# Designing a helical minibinder against an acyl-CoA dehydrogenase family protein

This site asks a binder to cover nonpolar and aromatic side chains on a set of helices while also accommodating charged residues and a polar loop. The target is an acyl-CoA dehydrogenase family protein from Gammaproteobacteria.

Target sequence: MNKLSKMEFASQDKAVDLDALCQEIRERACAGEFDNQAYVSQDIIEKLKKIGVYRALVPKRFGGEEWSPRQFCGLIETLSKADGSVGWVASFGMSPAYLGSLPEETLKELYQNGPDVVFAGGIFPPQP

Starting binder: MSSLSKKAKEALMEMIRFEIRVYKIIIKELRKGPPSKGTKFIIKKAEKAIKKLKKILKKLENS

The predicted pose of the binder on its target:
């Protein structure tokens, strides 16, 4: 059943087309861009953010999509088929699932600048 | 961590099982394609992470 990818992106206003992004990722992977490291370029990370990877599991009250684990696993599978480095970087979007037990005041502080907190900062681009 | 409530412990265990599933998906897809330095690196990191998560999961089951 492939309803997951279609339904998820049909419900998101102006979301980046997952199929188009995967095709771009496949082409760049064939050119060898991802061969030597788990690092992906900032422009791909921004596209993952726009498609909703890093807000997928964030509660709706904080601007997220509140996806199920099954929906997220389907997204990671789709991205990993295109390229494993991109799938690996996208998998960091699961981190909000661990945050659900934090006190409400802590969650408000964490998400005060938007739902994409796992994307923000140097966690994803390597820093020497 | 040793003083977690029963519900908090069960929620953490569920999230760990979810993380293991995500890494298994990545490994499965990578093994379908040709090996590369990047592929080998990611499979190794994901396998190591799964081993650590399984140890944490077992500790939580016994606490």
């Amino acid at each position: 059943m492939n309803k997951l990818s279609k339904m998820e992106f049909a419900s998101q206003d102006k979301a980046v087309d997952l199929d188009a992004l995967c095709q771009e990722i496949r082409e760049r992977a064939c050119a060898g861009e991802f061969d030597n490291q788990a690092y992906v370029s900032q422009d791909i990370i921004e596209k993952l953010k726009k498609i909703g990877v890093y807000r997928a599991l964030v509660p709706k009250r904080f601007g997220g999509e509140e996806w199920s684990p099954r929906q997220f696993c389907g997204l990671i599978e789709t991205l990993s088929k295109a390229d494993g480095s991109v799938g690996w970087v996208a998998s960091f979007g699961m981190s909000p699932a661990y945050l659900g037990s934090l006190p409400e005041e802590t969650l408000k502080e964490l998400y005060q600048n938007g739902p994409d907190v796992v994307f923000a900062g140097g966690i994803f681009p390597p820093q020497p | 961590m040793s003083s977690l409530s029963k519900k908090a412990k069960e929620a953490l265990m569920e999230m760990i099982r979810f993380e293991i599933r995500v890494y298994k998906i990545i490994i499965k897809e990578l093994r379908k394609g040709p090996p590369s330095k990047g592929t080998k690196f990611i499979i190794k990191k994901a396998e190591k992470a799964i081993k650590k998560l399984k140890k944490i999961l077992k500790k939580l089951e016994n606490s």

The binder has 63 residues, forming two helices joined by a loop. All structures and effects described here are computed predictions of the interface, not measurements. Each variant is made from the best design so far, called the reference, and its mutations are kept only if it ranks higher.

## 1. Gly38 to Ser

Mutating Gly38 to Ser, early in the binder's second helix, gives a better predicted binder and a new reference. Glycine offers only a backbone hydrogen bond to target Asp35. Serine keeps it, rests against target Asp35 and Gln37, and adds hydrogen bonds to target Ser85 and the backbone of target Phe34 and Gln37. A small hydroxyl seems well suited to this polar loop.

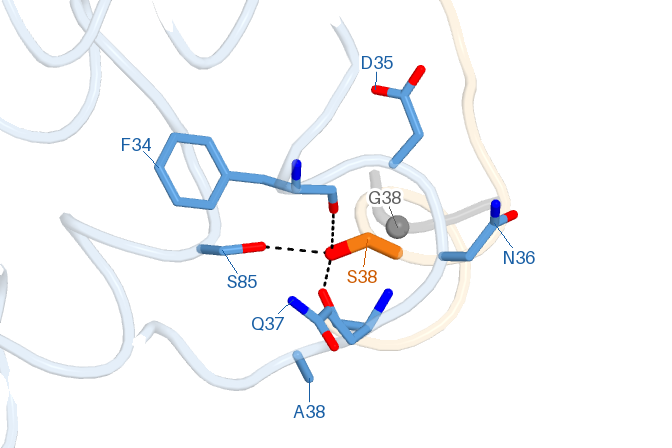
Gly38 to Ser beside target Phe34, Asp35, Gln37 and Ser85, with the old side chain gray, the new one orange and target residues blue. Dashes in these pictures mark polar contacts in a single prediction; the discussion ignores those that don't recur across predictions.

## 2. Tyr23 to Val and Ser38 to Thr

With Tyr23 to Val in the first helix and Ser38 to Thr in the second, the variant ranks far lower. No reliable binding pose emerges. Valine may be too short to replace tyrosine against target Trp88, or threonine's extra methyl may crowd the target loop; the two effects cannot be separated.

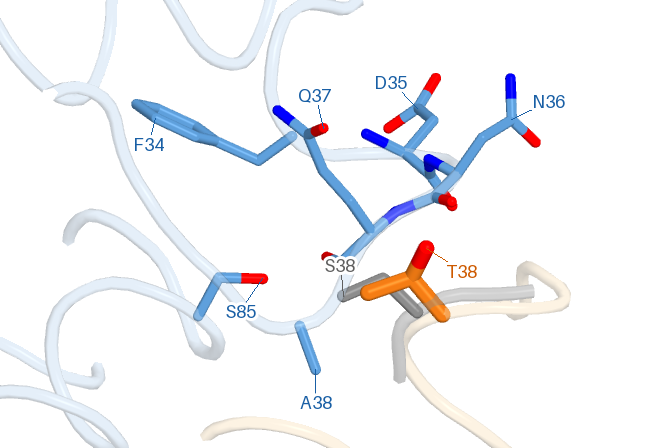
Ser38 to Thr, laid onto the earlier design's pose, near target Phe34, Asp35, Gln37 and Ser85.

## 3. Glu29 to Met and Phe41 to Trp

Glu29 to Met in the first helix and Phe41 to Trp in the second strengthen the modelled interaction, and both join the reference. Methionine retains contact with target Ser80 and Lys81 and lies against target Glu77, where glutamate brought like charges together. Tryptophan meets target Ala38 as phenylalanine did. Relief of repulsion is a plausible cause, though neither mutation is tested alone.

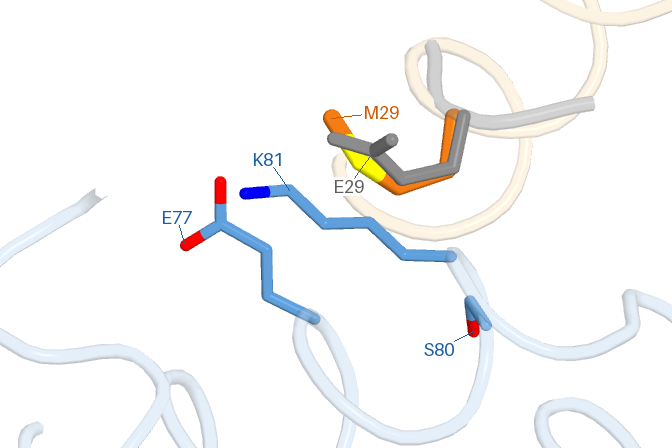
Glu29 to Met beside target Glu77, Ser80 and Lys81.

## 4. Ala11 to Asn and Val22 to Ala

Together, Ala11 to Asn and Val22 to Ala in the first helix make a much poorer predicted binder. Its placement on the target becomes uncertain. Ala11 has no lasting target contact, whereas Val22 sits against target Phe72, Ile76 and Met94. Shrinking it probably leaves a hydrophobic gap, although asparagine could also weaken the helix.

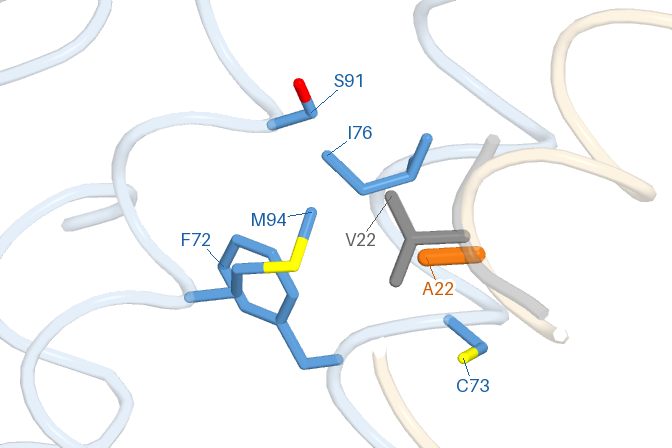
Val22 to Ala among target Phe72, Ile76 and Met94.

## 5. Leu53 to Phe

Leu53 to Phe, in the second helix, is computed to be strongly unfavorable. Neither side chain consistently touches the target, yet binder Leu12 loses target Tyr98, and binder Val22 loses target Phe72 and Ile76. The bulkier ring may disturb how the binder's helices fit together.

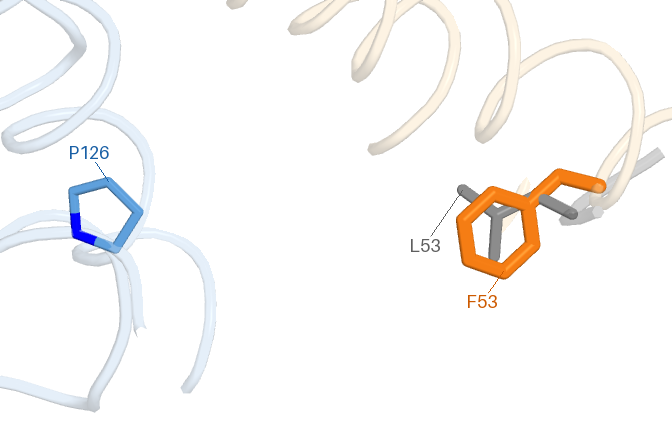
Leu53 to Phe near target Pro126.

## 6. Lys37 to Arg

Changing Lys37 to Arg, at the start of the second helix, leaves the ranking essentially unchanged. Both positive side chains only graze target Asp35 and Asn36. A new contact between binder Ile16 and target Tyr98 brings no evident benefit.

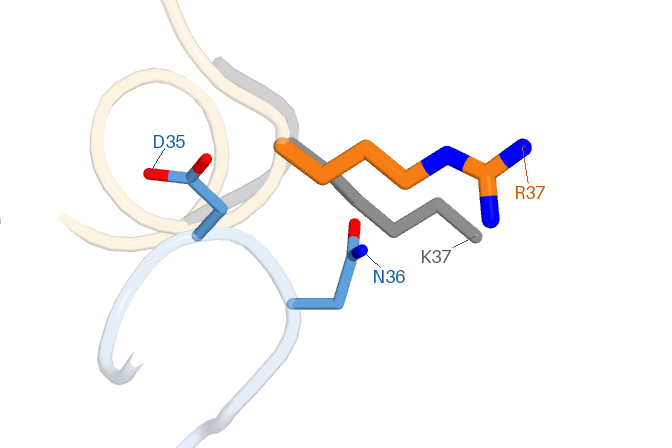
Lys37 to Arg beside target Asp35 and Asn36.

## 7. Met15 to Leu and Ile42 to Val

Met15 to Leu in the first helix, paired with Ile42 to Val in the second, is computed to be about neutral. Leucine preserves the packing on target Ala97 and Tyr98 and the backbone hydrogen bond to Tyr98. Valine gives up target Ala38 and Ser85 but keeps Gly84 and Trp88. Some contacts elsewhere also lapse, so these conservative hydrophobic swaps appear tolerated despite a sparser interface.

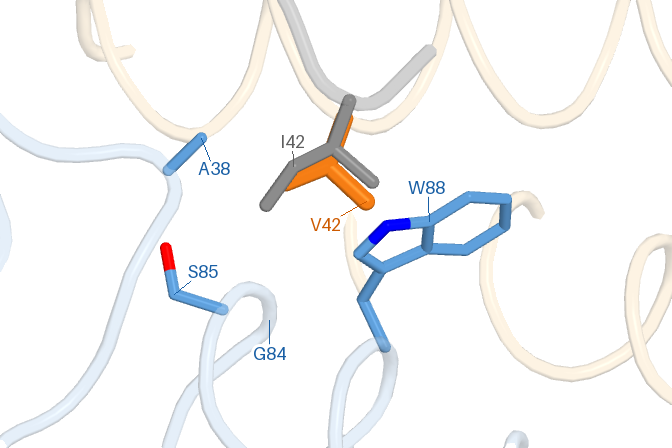
Ile42 to Val beside target Ala38, Gly84, Ser85 and Trp88.

## 8. Ala49 to Glu

The variant carrying Ala49 to Glu in the second helix ranks level with the reference. Neither residue holds a target contact, which may explain why the charge is tolerated. Binder Ser36 and Lys37 gain contacts with target Asp35, to no clear effect.

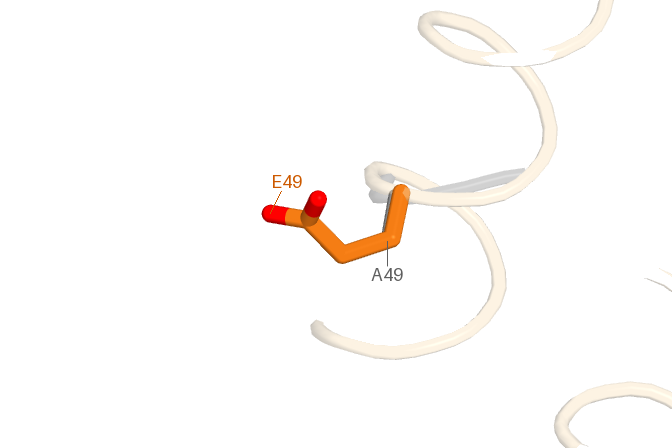
Ala49 to Glu, with no target residue close enough to be drawn.

## 9. Glu19 to Asp

Glu19 to Asp, in the first helix, is expected to hurt severely. The binder no longer takes a dependable pose. Glutamate lies against target Met94 and Tyr98 and hydrogen bonds to the tyrosine. Aspartate has the same charge but is one methylene shorter, so it may miss that bond and leave an unsatisfied charge beside nonpolar surface.

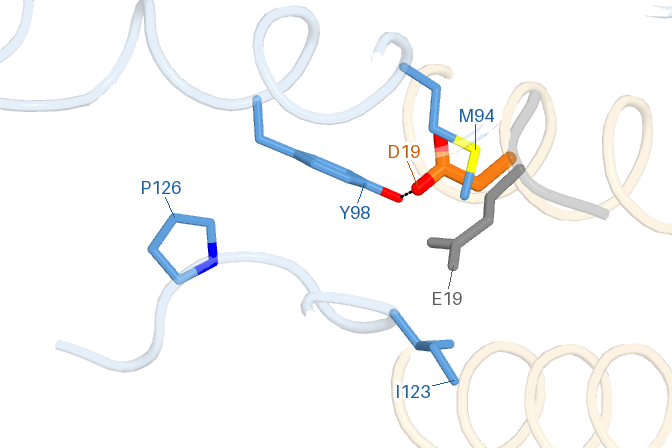
Glu19 to Asp near target Met94 and Tyr98.

## 10. Lys37 to Asn

With Lys37 to Asn in the second helix, the modelled interaction is about as strong as before. Where lysine merely brushes the target loop, asparagine hydrogen bonds to target Asn36 and, backbone to backbone, to Asp35. Binder Ser38 meanwhile trades its bond to target Ser85 for another to the Asp35 backbone. Additional bonds here may simply replace bonds to water.

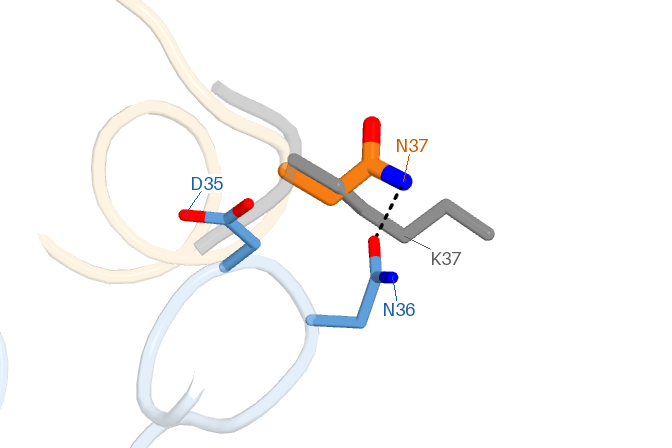
Lys37 to Asn beside target Asp35 and Asn36.

## 11. Ile16 to Met and Ala46 to Val

Combining Ile16 to Met in the first helix with Ala46 to Val in the second is computed to be highly unfavorable. Methionine engages target Tyr98 more fully, and valine touches target Trp88 as alanine did. However, binder Lys45 loses Trp88, and binder Ser38 loses its contacts with target Gln37 and Ser85. Added bulk may displace the second helix, but the contacts do not explain so large a drop.

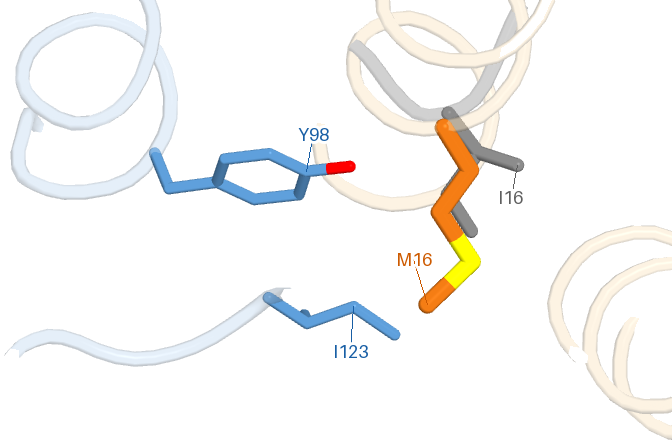
Ile16 to Met near target Tyr98 and Ile123.

## 12. Glu19 to Ala and Lys37 to Glu

Glu19 to Ala in the first helix and Lys37 to Glu in the second yield a poorer predicted binder. Alanine still touches target Tyr98 but loses the hydrogen bond and the contact with target Met94. Glu37 remains peripheral, though its charge could repel target Asp35. Since position 37 has tolerated other changes, position 19 is the likelier cause. The penalty is milder than with aspartate, perhaps because alanine strands no charge there.

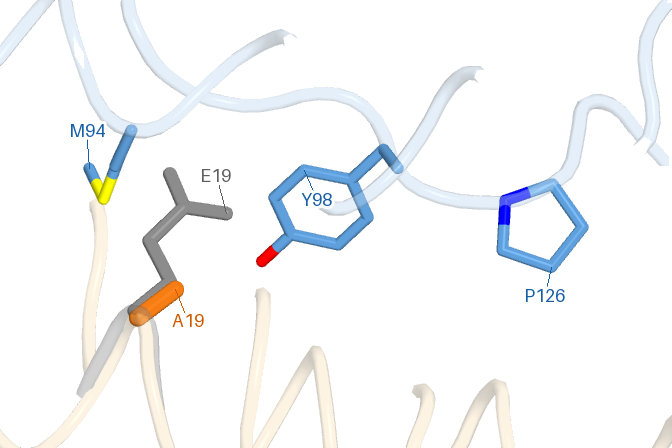
Glu19 to Ala near target Met94 and Tyr98.

## 13. Leu30 to Thr and Pro34 to Arg

Leu30 to Thr, late in the first helix, and Pro34 to Arg, in the binder's loop, rank higher together and are carried into the reference. Threonine keeps leucine's contact with target Gly84. Proline has no steady partner, whereas arginine forms a salt bridge with target Asp35 and a hydrogen bond to the backbone of target Ala29. Binder Ile25 also gains target Ile76. Arginine's reach and charge offer the clearest explanation, though threonine may contribute.

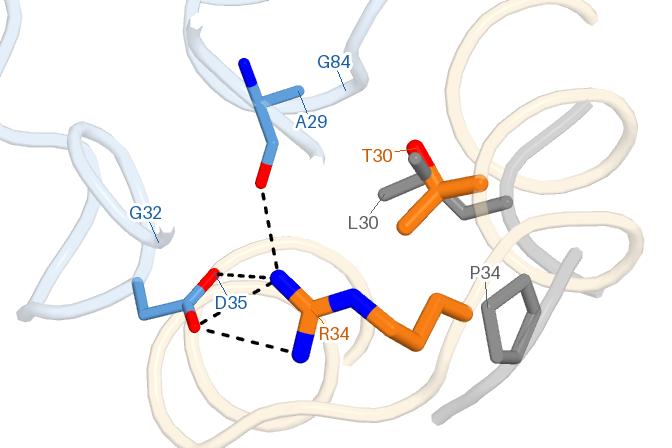
Pro34 to Arg and Leu30 to Thr near target Ala29, Gly32, Asp35 and Gly84.

## 14. Phe18 to His and Met29 to Leu

After Phe18 to His and Met29 to Leu, both in the first helix, the modelled interaction gets much weaker. Phenylalanine nestles among target Leu57, Pro69, Phe72, Cys73, Met94 and Ala97; histidine retains only Pro69. Leucine keeps methionine's partners. The loss therefore probably comes from putting a smaller, polar ring into a hydrophobic pocket.

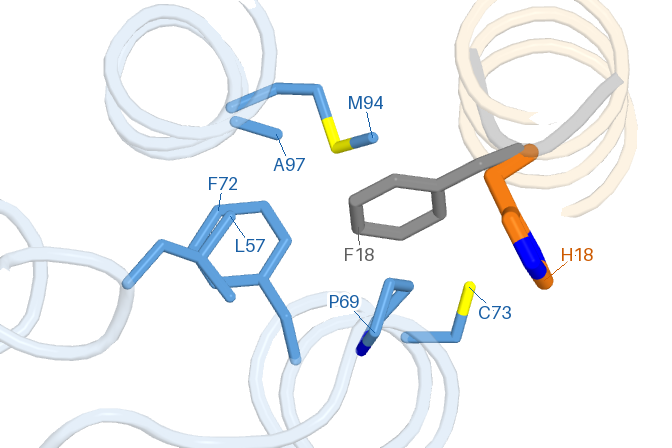
Phe18 to His among target Leu57, Pro69, Phe72, Cys73, Met94 and Ala97.

## 15. Met29 to Ile

Met29 to Ile, in the first helix, is expected to make little difference. Isoleucine covers the same target residues, Glu77, Ser80 and Lys81, although binder Ile25 loses target Ile76. This position seems to accept more than one shape of uncharged side chain.

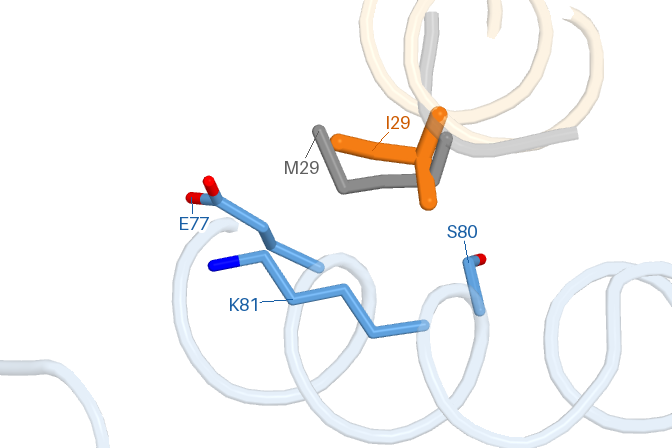
Met29 to Ile beside target Glu77, Ser80 and Lys81.

## 16. Glu19 to Gln

Replacing Glu19 with Gln in the first helix produces a comparable predicted binder. Glutamine preserves the packing on target Met94 and Tyr98 and the hydrogen bond to Tyr98. Taken with aspartate and alanine, this suggests that length and a polar tip matter here, while negative charge is dispensable.

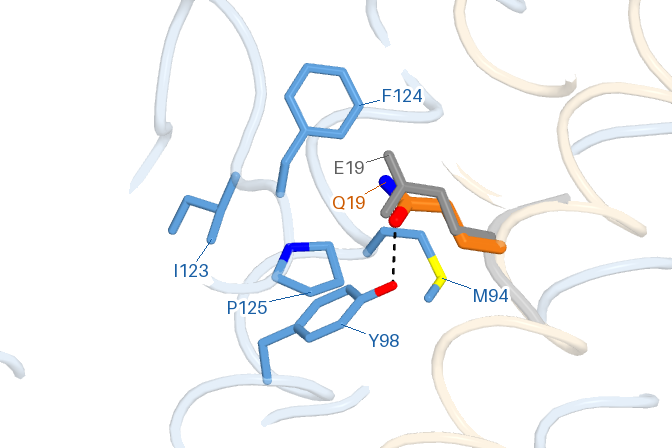
Glu19 to Gln near target Met94, Tyr98 and Phe124.

## 17. Ile26 to Ala and Lys52 to Arg

The variant with Ile26 to Ala in the first helix and Lys52 to Arg in the second ranks lower. Isoleucine spans target Ile76 and Trp88, while alanine only skims target Ser80. Binder Val22 also shifts from target Met94 to Ser91. Position 52 has no stable target contact either way, so lost hydrophobic packing is the probable cause.

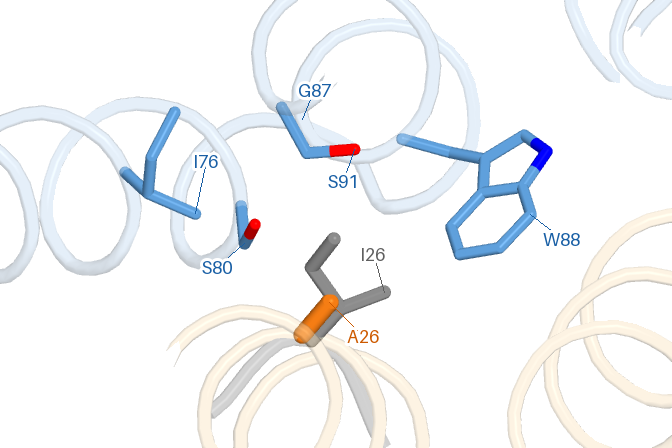
Ile26 to Ala near target Ile76, Ser80 and Trp88.

## 18. Ile42 to Val and Ala46 to Gly

Ile42 to Val and Ala46 to Gly, both in the second helix, leave the modelled interaction much as it was. Valine again keeps target Gly84 and Trp88 while releasing Ala38 and Ser85. Glycine, like alanine, hardly reaches Trp88. This face seems to tolerate modest trimming.

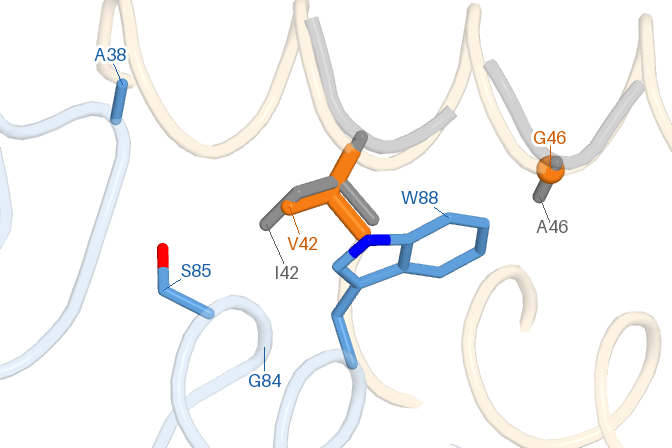
Ile42 to Val and Ala46 to Gly near target Ala38, Gly84, Ser85 and Trp88.

## The resulting design

The best design is variant 13, which carries Glu29 to Met, Leu30 to Thr, Pro34 to Arg, Gly38 to Ser and Phe41 to Trp. It is a far better predicted binder than the starting design, and its interface is modelled with confidence.

Final binder: MSSLSKKAKEALMEMIRFEIRVYKIIIKMTRKGRPSKSTKWIIKKAEKAIKKLKKILKKLENS

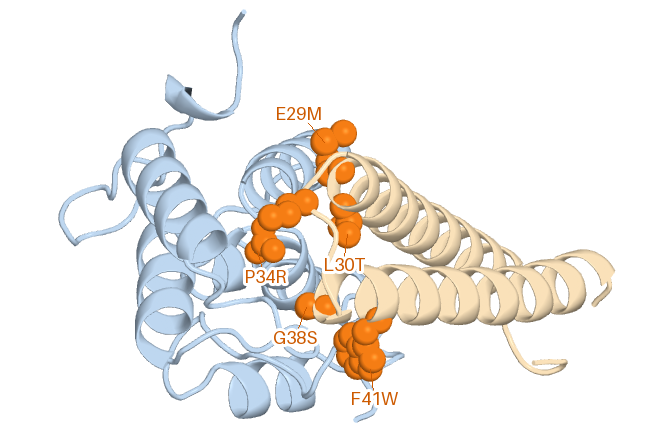
The final complex, with the target pale blue, the binder pale orange and side chains that differ from the start as orange spheres.

## What this target wants

The predictions favor a hydrophobic stripe along the binder's first helix: Phe18 in the pocket around target Phe72 and Met94, Val22 and Ile26 against target Ile76, and Tyr23 on target Trp88. The evidence for each comes from paired mutations. Binder position 19 favors Glu or Gln, long enough to hydrogen bond to target Tyr98, and position 29 suits Met or Ile beside target Glu77.

At the target's polar loop, the favored binder residues are Ser38 for backbone hydrogen bonds and probably Arg34 to pair with target Asp35. Binder Trp41 and Ile or Val at 42 cover target Trp88, while positions 37 and 49 leave room for change.

The predictions argue against shortening position 19, making the hydrophobic stripe smaller or more polar, and placing an acid beside target Glu77. Extra bulk at binder position 53, and possibly at 16 or 46, is also best avoided.